The binding site on this bacterial DUF3658 domain-containing protein posed a problem of mixed chemistry. A largely nonpolar helical face lay beside a loop rich in aspartates and a second loop bearing tryptophan and arginine. A binder had to cover nonpolar surface while leaving the nearby charges either solvated or paired. The binder examined here was a 125-residue nanobody (VHH).

Target sequence: MVDAVVEQVDRFILGFANAHWQKVAMVIAVAMTSRDLEFPDDVDDAELVASRVVALIEGGLLECRGDPAEWRHSEVRLVAG

Starting nanobody: QVQLVESGGGLVQAGGSLRLSCAASGRTDDIYAMGWFRQAPGKEREFVAAIVWLNGGTYYADSVKGRFTISRDNAKNTVYLQMNSLKPEDTAVYYCAAIEIPTRRVPRPELYDYWGQGTQVTVSS

A model of the two together, with the target as the first chain:
Amino acid sequence: MVDAVVEQVDRFILGFANAHWQKVAMVIAVAMTSRDLEFPDDVDDAELVASRVVALIEGGLLECRGDPAEWRHSEVRLVAG
Amino acid sequence: QVQLVESGGGLVQAGGSLRLSCAASGRTDDIYAMGWFRQAPGKEREFVAAIVWLNGGTYYADSVKGRFTISRDNAKNTVYLQMNSLKPEDTAVYYCAAIEIPTRRVPRPELYDYWGQGTQVTVSS
Repeated sequence: MVDAVVEQVDRFILGFANAHWQKVAMVIAVAMTSRDLEFPDDVDDAELVASRVVALIEGGLLECRGDPAEWRHSEVRLVAG
Repeated sequence: QVQLVESGGGLVQAGGSLRLSCAASGRTDDIYAMGWFRQAPGKEREFVAAIVWLNGGTYYADSVKGRFTISRDNAKNTVYLQMNSLKPEDTAVYYCAAIEIPTRRVPRPELYDYWGQGTQVTVSS
């Protein structure tokens, strides 16, 4: 269950991101409005998505400018190719 | 910061209609959603309705579905609550509220960052 949510969120983030810098807050907002994602009732949904953005940066799939721990002020894009 | 100013409250007979307005000012670019809560004497504050800025998506409490409509003015940072078929049970102080953090847990009052002063709605029988 949790692994399925994480996989869905990761796939969403990587499918939404592109070569342009986008605010992490916007990534989270689009995730909240997406009908392709479901979140467990007791999960802090925004924080879950933010944690996956950080994980994808650490995994080398996203570039970050700004402090990824302060997602309100950070931007991301796909790693160039 | 964001300031919220409600208007449109008042006294109305059961079966009547009333329209509440909430104007947002200040750093409104940070708003994810705006909505309405209400609190009747002796009761806990309860969620009424909300609208998400990004996609216009709406949320309603079951008790008001079909009777209340939340909307926004695209040219203004203002939300409206159209209240139709009012009942004495709708009597409450109605609060406008706004949330910055994107979330699907929109009915949860503890997640709202900004609150208006409240406007009284009284529905007489």

Nothing was tested at the bench, and all structures and effects on binding came from a computational model. Residues were numbered sequentially along each chain, without an antibody numbering scheme. Every edit was made in the nanobody, and each variant was compared with the parent, meaning the best design up to that point.

In the starting model, the nanobody's CDR1 and CDR2 loops rested on the target helix around Ala29 and Thr33. CDR3 spanned that helix, the target's acidic Asp44 and Asp45, and its Trp71 and Arg72.

## Trial 1: positions 101 and 105

The CDR3 edits p.Ile101Ala and p.Arg105Asn gave a large predicted loss. In the parent, Ile101 had packed on target Trp71 and Arg72, while Arg105 formed salt bridges with target Asp44 and Asp45. Alanine offered less nonpolar surface, and asparagine had neither the charge nor the reach of arginine. The variant could not be placed confidently on the target, so its contacts were unknown and neither edit could be singled out.

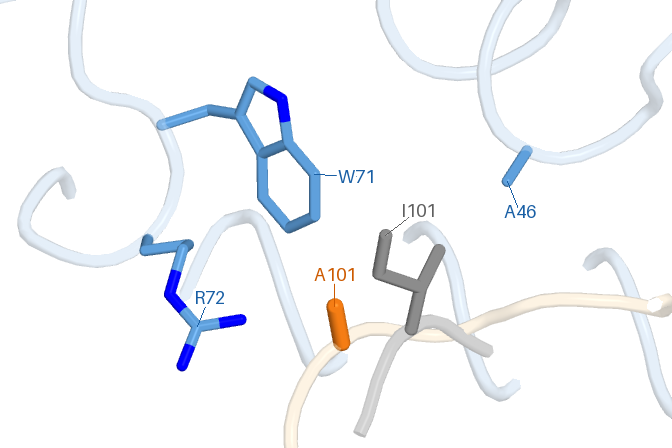
The p.Ile101Ala edit near target Ala46, Trp71 and Arg72, with the old side chain in gray, the new one in orange and target residues in blue. Throughout, dashed lines are the polar contacts of just the one model drawn; the text follows the consensus of the predictions, so the two can differ.

## Trial 2: positions 103 and 105

Together, p.Thr103His and p.Arg105His in CDR3 were predicted to destabilize the complex severely. The nanobody's Thr103 had hydrogen-bonded to target Asp45, one of the salt-bridge partners of Arg105. Histidine is mostly uncharged at neutral pH, and its ring may have been a poor substitute for both a small hydroxyl and a long cation. No reliable binding mode emerged.

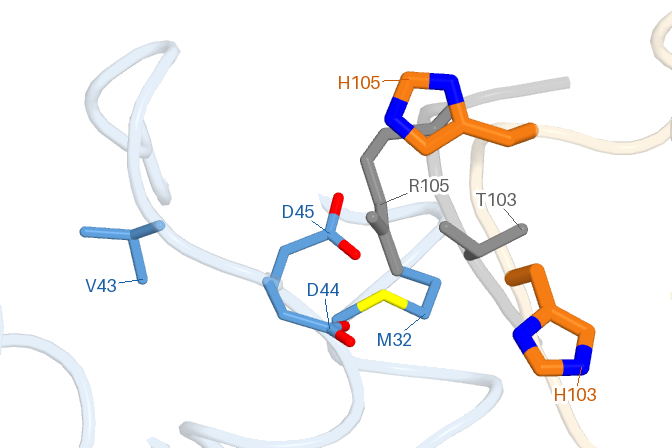
The p.Thr103His and p.Arg105His edits beside target Met32, Val43, Asp44 and Asp45.

## Trial 3: positions 102, 103 and 105

A large predicted loss followed p.Pro102Phe, p.Thr103His and p.Arg105Tyr. The parent's Pro102 had lain against target Ile28 and Ala29, and its ring would also have restrained the CDR3 backbone. The variant gave up that restraint and the Arg105 charge while adding three aromatic rings. Crowding and lost charge pairing were both plausible causes, although the docking was too uncertain to confirm either.

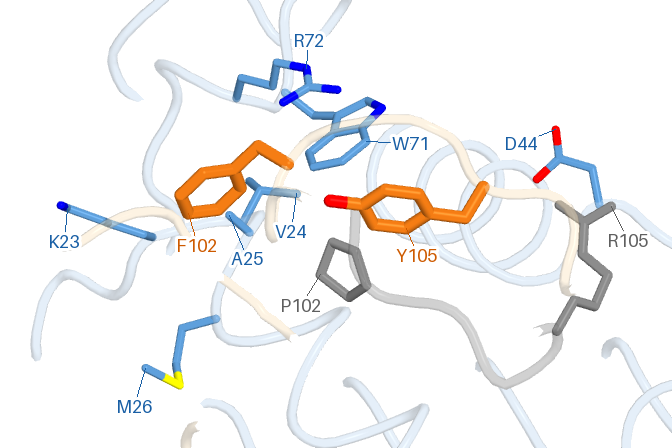
The p.Pro102Phe and p.Arg105Tyr edits, overlaid on the parent's pose, with target Lys23 to Met26, Asp44, Trp71 and Arg72.

## Trial 4: positions 101 and 104

The CDR3 pair p.Ile101Thr and p.Arg104Thr produced a predicted gain and became the new parent. The nanobody's Arg104 had hydrogen-bonded to the target backbone at Ala31, Met32, Ser34 and Leu37. Thr104 gave up those bonds and the packing on Leu37, but kept the packing on Met32 and Phe39 and its own backbone hydrogen bond to Asp45. It also added a side-chain hydrogen bond to Asp45. With a methyl for nonpolar neighbors and a hydroxyl for a carboxylate, threonine appeared well matched to this boundary.

Thr101 made no persistent contact, so the packing of Ile101 on target Trp71 and Arg72 had been dispensable in this combination. Elsewhere, the nanobody's Asp30 gained a salt bridge with target Arg72, its Tyr32 reached target Met32, and its Leu54 shifted from target Val30 and Thr33 toward Ala25. The gain could not be assigned to one edit.

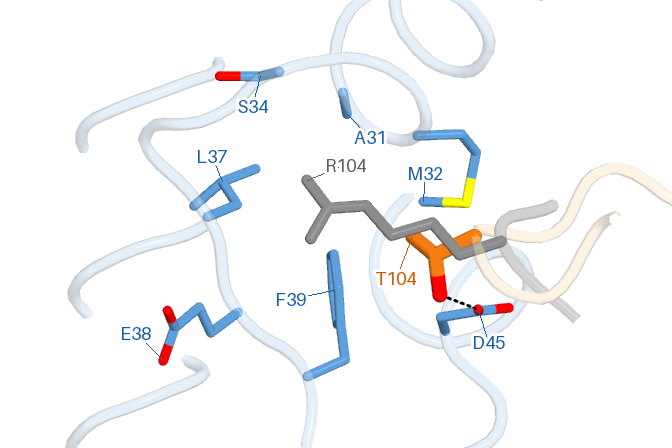
The p.Arg104Thr edit among target Ala31, Met32, Ser34, Leu37, Phe39 and Asp45.

## Trial 5: positions 52, 54 and 104

Combining p.Val52His and p.Leu54Arg in CDR2 with p.Thr104His in CDR3 was predicted to destabilize the complex greatly. The parent's Val52 had touched target Thr33, and its Leu54 had covered target Ala25, Met26 and Ala29. Arginine would have brought a charge to that nonpolar patch, while His104 may have been unable to reproduce threonine's bond to target Asp45. The model found no dependable arrangement of the two chains.

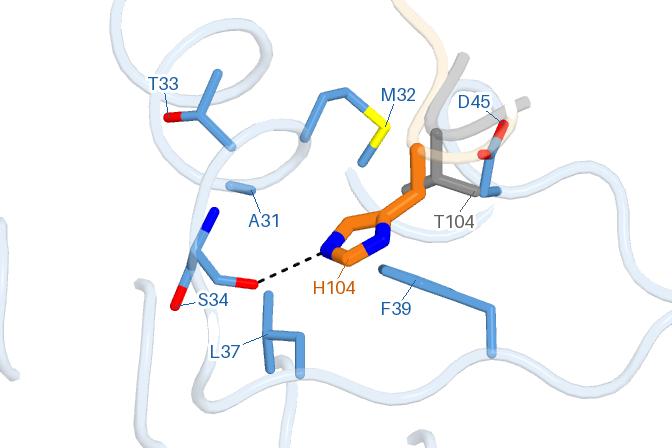
The p.Thr104His edit near target Met32, Thr33, Leu37, Phe39 and Asp45.

## Trial 6: positions 30 and 102

Although chemically modest, p.Asp30Glu in CDR1 and p.Pro102Ala in CDR3 led to a large predicted loss. In the parent, Asp30 had paired with target Arg72, and Pro102 had packed on target Ile28 and Trp71. Glutamate retained the charge, which made the loss of proline's packing and rigidity the more tempting explanation. That remained an inference, since the edits came together and the variant's position was unresolved.

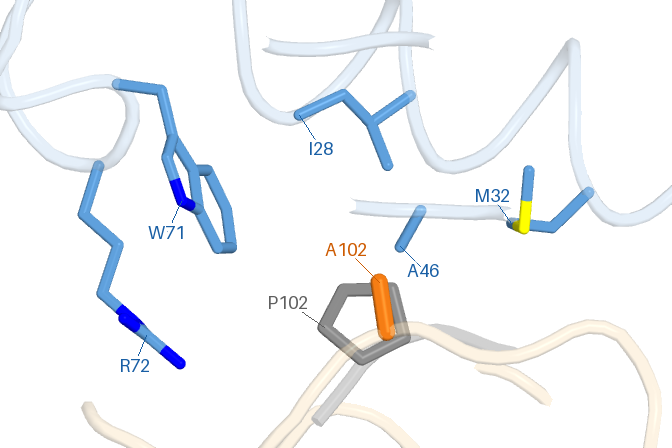
The p.Pro102Ala edit, overlaid on the parent's pose, with target Ile28, Met32, Trp71 and Arg72.

## Trial 7: positions 30, 55 and 59

The edits p.Asp30His, p.Asn55Tyr and p.Tyr59Asn were predicted to destabilize the complex markedly. Histidine removed the nanobody's negative charge opposite target Arg72. In CDR2, Asn55 had packed on target Met26 and hydrogen-bonded to Thr33, whereas Tyr59 had only grazed target Met32 and Thr33. A tyrosine at 55 may have been too large to keep that bond, but no trustworthy complex was obtained for comparison.

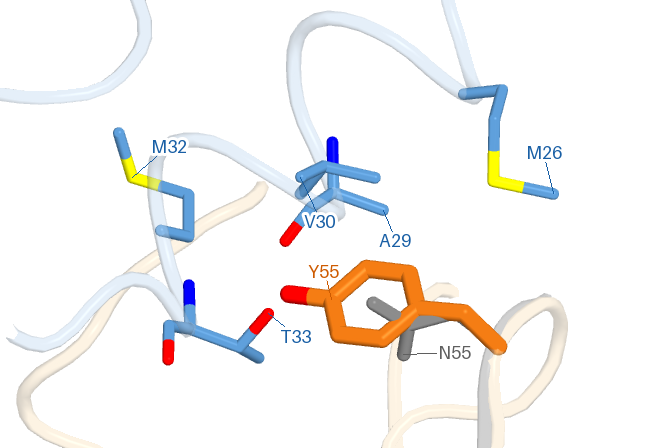
The p.Asn55Tyr edit, overlaid on the parent's pose, along target Met26, Ala29, Val30 and Thr33.

## Trial 8: positions 54, 100 and 103

With p.Leu54Gln, p.Glu100Asp and p.Thr103Trp came a large predicted loss, and the binding mode was left undefined. Glutamine put a polar amide where the nanobody's Leu54 had met the nonpolar helix. Tryptophan replaced the hydroxyl of Thr103, which had bonded to target Asp45, with a bulky indole. The parent's Glu100 had bonded to target Arg72 through its backbone, so shortening that side chain was the least obvious liability.

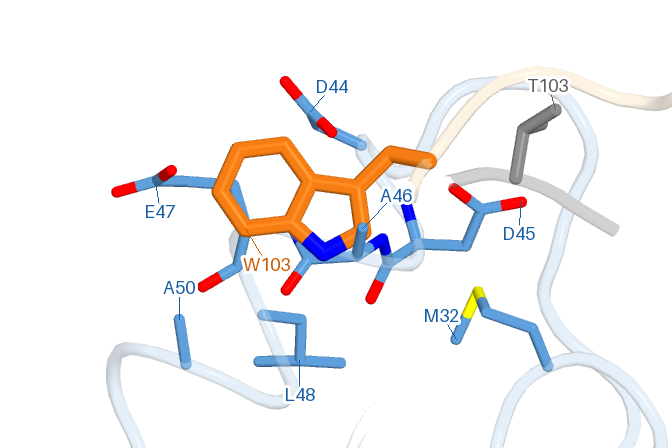
The p.Thr103Trp edit, overlaid on the parent's pose, near target Met32, Asp44, Asp45 and Ala46.

## Trial 9: positions 55, 101 and 104

Introducing p.Asn55Gly, p.Thr101Trp and p.Thr104Arg was predicted to destabilize the complex substantially. Glycine removed the amide that had bonded to target Thr33, and tryptophan added bulk where the parent had no lasting contact. Arg104 removed the hydroxyl directed at target Asp45. Because arginine had been accommodated there in the starting design, simple exclusion by size was an unlikely explanation. The variant did not settle into a credible pose.

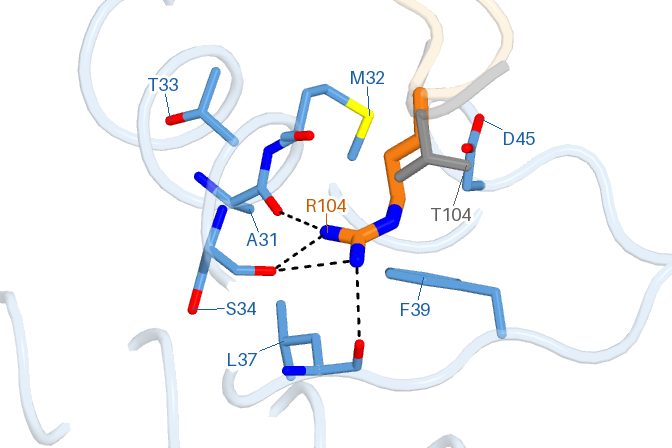
The p.Thr104Arg edit among target Ala31 to Ser34, Leu37, Phe39 and Asp45.

## Trial 10: positions 54 and 99

The edits p.Leu54Val in CDR2 and p.Ile99Leu in CDR3 were predicted to stabilize the complex, and both were carried forward. The nanobody's Val54 packed only on target Met26, whereas Leu54 had also reached Ala25 and Ala29. Position 99 made no sustained target contact before or after.

The nanobody's Asn55 moved its packing from target Met26 to Thr33, and Pro102 gained target Ala29. Meanwhile, its Asp30 lost the salt bridge with target Arg72, and its Tyr32 lost touch with target Met32. The shorter, still nonpolar valine may have let the loops reseat on the helix, but the contacts did not clearly explain the gain.

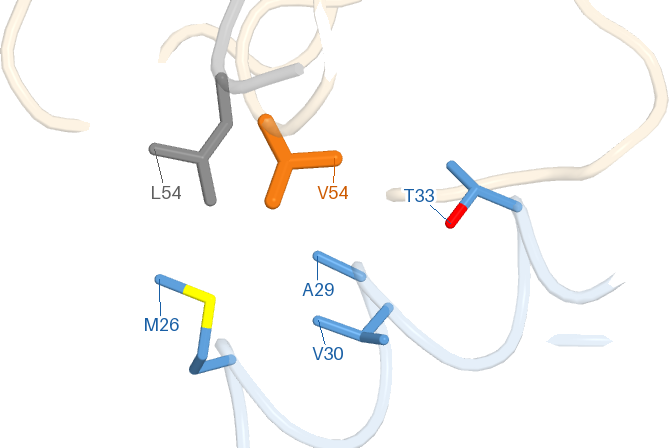
The p.Leu54Val edit, with the parent overlaid on the variant's pose, beside target Met26, Ala29, Val30 and Thr33.

## Trial 11: positions 104 and 105

The adjacent edits p.Thr104Arg and p.Arg105Gly incurred a large predicted loss. In this parent, Arg105 had hydrogen-bonded to the target backbone at Pro40 and Val43, packed on Asp41 and formed a salt bridge with Asp45. Moving the arginine one place earlier preserved net charge but left no confidently modelled complex. This suggested that the placement of the cation mattered, although the Thr104 hydroxyl was lost too.

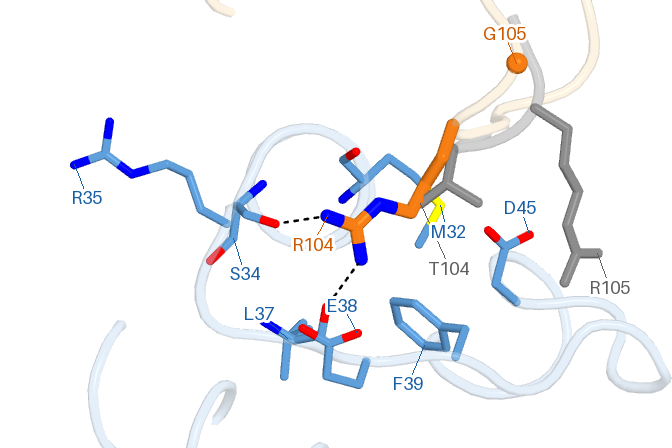
The p.Thr104Arg and p.Arg105Gly edits near target Met32, Leu37, Phe39 and Asp45.

## Trial 12: positions 32 and 105

Pairing p.Tyr32Gly in CDR1 with p.Arg105Lys in CDR3 was predicted to destabilize the complex sharply. Glycine removed the ring that had rested on target Ala29. Lysine kept a positive charge near the target's acidic loop, but its single ammonium group could not offer the spread of hydrogen-bond donors found in arginine. The variant's placement was too doubtful to show which change mattered more.

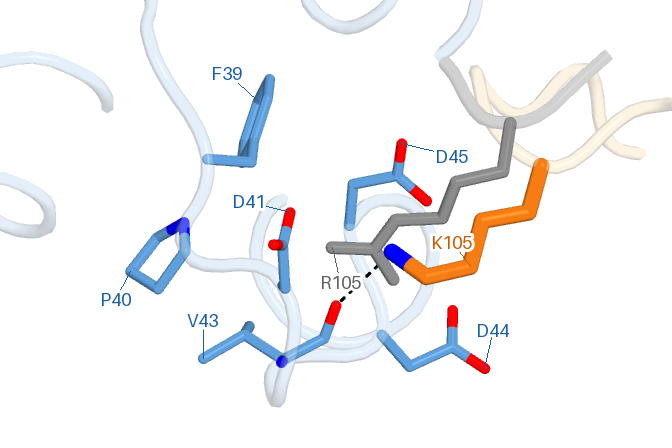
The p.Arg105Lys edit beside target Phe39, Pro40, Asp41 and Val43 to Asp45.

## Trial 13: positions 55 and 105

A large predicted loss resulted from p.Asn55Asp and p.Arg105Lys. Here the modelled contacts could be compared directly. The nanobody's Lys105 kept the salt bridge with target Asp45, the packing on Asp41 and the bond to the Pro40 backbone, but lost the bond to the Val43 backbone. Asp55 packed on target Thr33 as asparagine had, and the nanobody's Tyr32 regained target Met32.

These small differences did not fully account for so large a loss. Charge alone may have been insufficient at 105, or the new carboxylate at 55 may have been costly to desolvate against the helix.

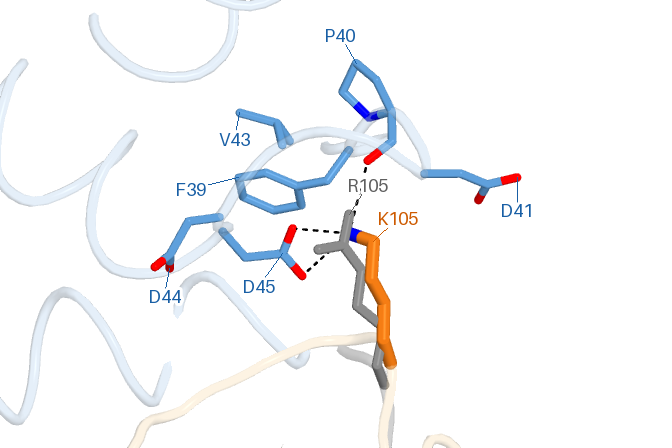
The p.Arg105Lys edit with target Pro40, Asp41, Val43, Asp44 and Asp45.

## Trial 14: positions 32 and 55

The substitutions p.Tyr32Gln and p.Asn55Ala were predicted to destabilize the complex considerably. Both nanobody positions had packed on the target helix, Tyr32 on Ala29 and Asn55 on Thr33. A flexible polar chain and a lone methyl probably covered that surface less well, though no convincing pose was available to check this.

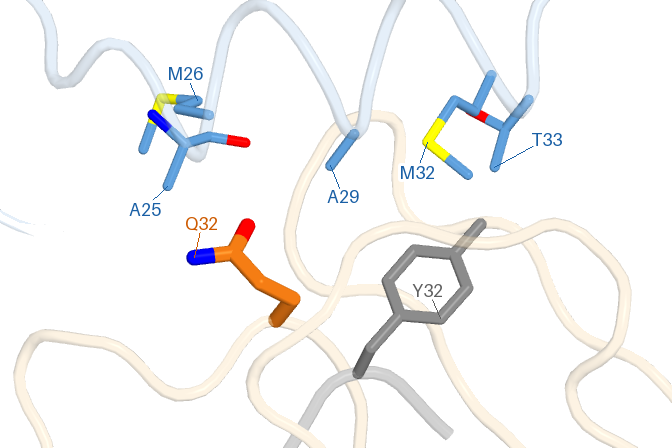
The p.Tyr32Gln edit facing target Ala25, Met26, Ala29, Met32 and Thr33.

## Trial 15: positions 32 and 52

For p.Tyr32Asn with p.Val52Gln, the result was a large predicted loss and an indeterminate binding mode. The parent's Val52 had made only glancing contact with target Thr33, while its Tyr32 had packed on target Ala29. Both replacements brought amides toward a mostly nonpolar face, where they may have found too few hydrogen-bond partners to compensate for shedding water.

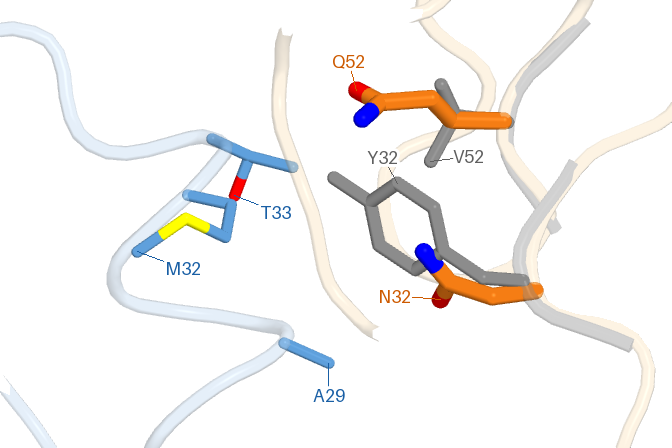
The p.Tyr32Asn and p.Val52Gln edits, overlaid on the parent's pose, near target Ala29, Met32 and Thr33.

## Trial 16: positions 32, 52 and 57

The combination of p.Tyr32Phe, p.Val52Ala and p.Gly57Ile yielded a predicted gain and replaced the parent. The nanobody's Phe32 packed on target Ala29, Met32 and Thr33, where tyrosine had reached only Ala29. In CDR2, Ile57 added packing on target Thr33 that glycine had lacked, and Ala52 merely brushed that residue, as valine had. The nanobody's Val54 also gained target Val30, and its Asn55 formed a hydrogen bond to target Thr33.

Removing the tyrosine hydroxyl and adding an aliphatic side chain plausibly improved nonpolar coverage of the helix. The individual contributions were not separated.

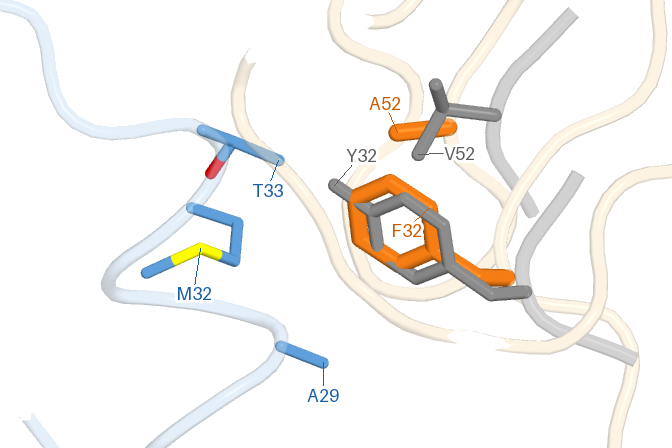
The p.Tyr32Phe and p.Val52Ala edits beside target Ala29, Met32 and Thr33.

## Trial 17: positions 103 and 104

Making p.Thr103Ile and p.Thr104Asn together was predicted to destabilize the complex strongly. Both CDR3 threonines had hydrogen-bonded to target Asp45, and Thr104 had also packed on target Met32 and Phe39. Isoleucine kept the branching without the hydroxyl, while asparagine kept a donor without the methyl. Each thus preserved only part of threonine's chemistry, which may explain why no well-defined complex was found.

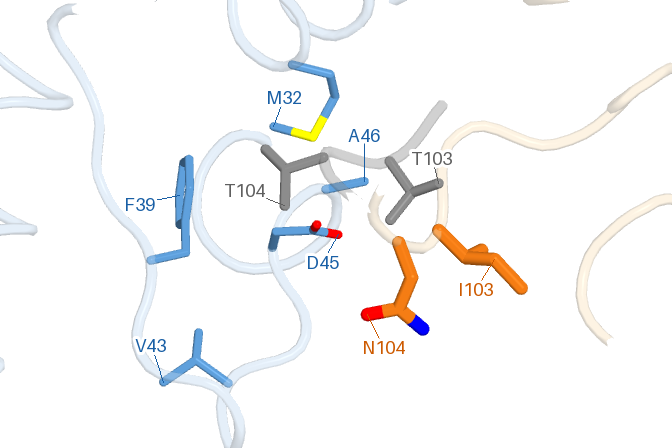
The p.Thr103Ile and p.Thr104Asn edits, overlaid on the parent's pose, with target Met32, Phe39, Val43, Asp45 and Ala46.

## Trial 18: positions 54, 55 and 105

The edits p.Val54Ile, p.Asn55Leu and p.Arg105Asn brought a large predicted loss. Isoleucine slightly enlarged a side chain packed on target Ala29 and Val30, and leucine could not replace the parent's hydrogen bond from Asn55 to target Thr33. Asn105 removed the charge paired with target Asp45 and was probably too short to reach the Pro40 and Val43 backbone. With the variant's orientation uncertain, the loss could not be apportioned.

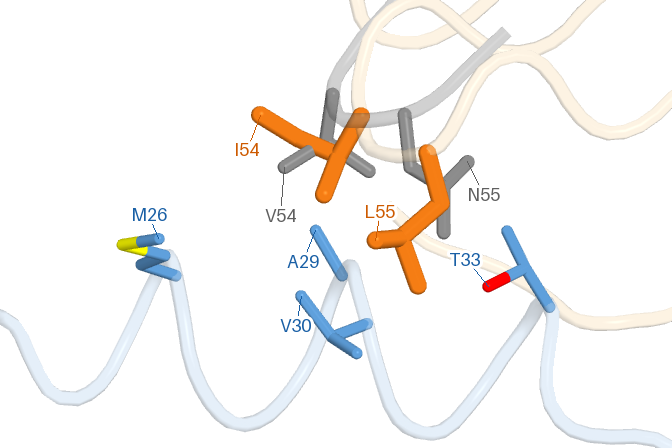
The p.Val54Ile and p.Asn55Leu edits, overlaid on the parent's pose, along target Met26, Ala29, Val30 and Thr33.

## The resulting design and the preferences of the site

The best design was that of trial 16, which carried p.Tyr32Phe, p.Val52Ala, p.Leu54Val, p.Gly57Ile, p.Ile99Leu, p.Ile101Thr and p.Arg104Thr. It showed a large predicted gain over the starting nanobody, and its interface was modelled with confidence.

Final nanobody: QVQLVESGGGLVQAGGSLRLSCAASGRTDDIFAMGWFRQAPGKEREFVAAIAWVNGITYYADSVKGRFTISRDNAKNTVYLQMNSLKPEDTAVYYCAALETPTTRVPRPELYDYWGQGTQVTVSS

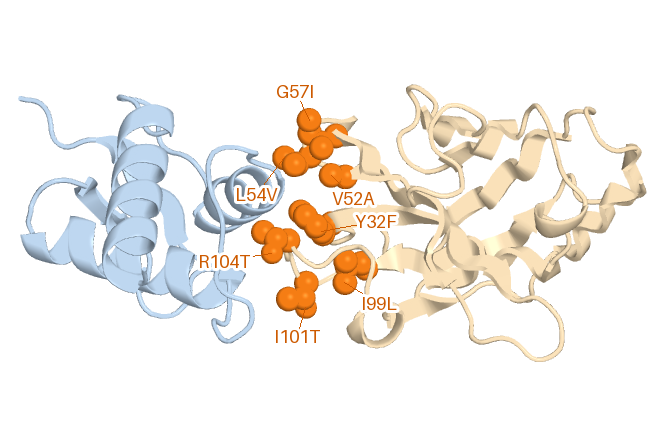
The whole final complex, with the target in pale blue, the nanobody in pale orange and the side chains that differ from the start as orange spheres.

On the target helix from Ile28 to Thr33, the predictions favored close nonpolar coverage. The nanobody supplied it with an aromatic ring at 32, branched aliphatic side chains at 54 and 57, and Pro102, which also reached target Trp71. A neutral amide at 55 provided a hydrogen bond to target Thr33.

At the acidic loop, the predictions favored several donors converging on target Asp45. These were small hydroxyl side chains at nanobody positions 103 and 104, the latter also packing on target Met32 and Phe39, and an arginine at 105 that combined a salt bridge with bonds to the loop backbone. A salt bridge to target Arg72 appeared dispensable.

Since edits were never tested singly, the cautions rested on recurring patterns. The predictions disfavored glycine or amides at nanobody position 32, polar or charged side chains at 54, and bulky or hydroxyl-free replacements for the threonines at 103 and 104. They also disfavored every variant that gave up Asn55, Pro102 or Arg105, even when lysine preserved the charge at 105.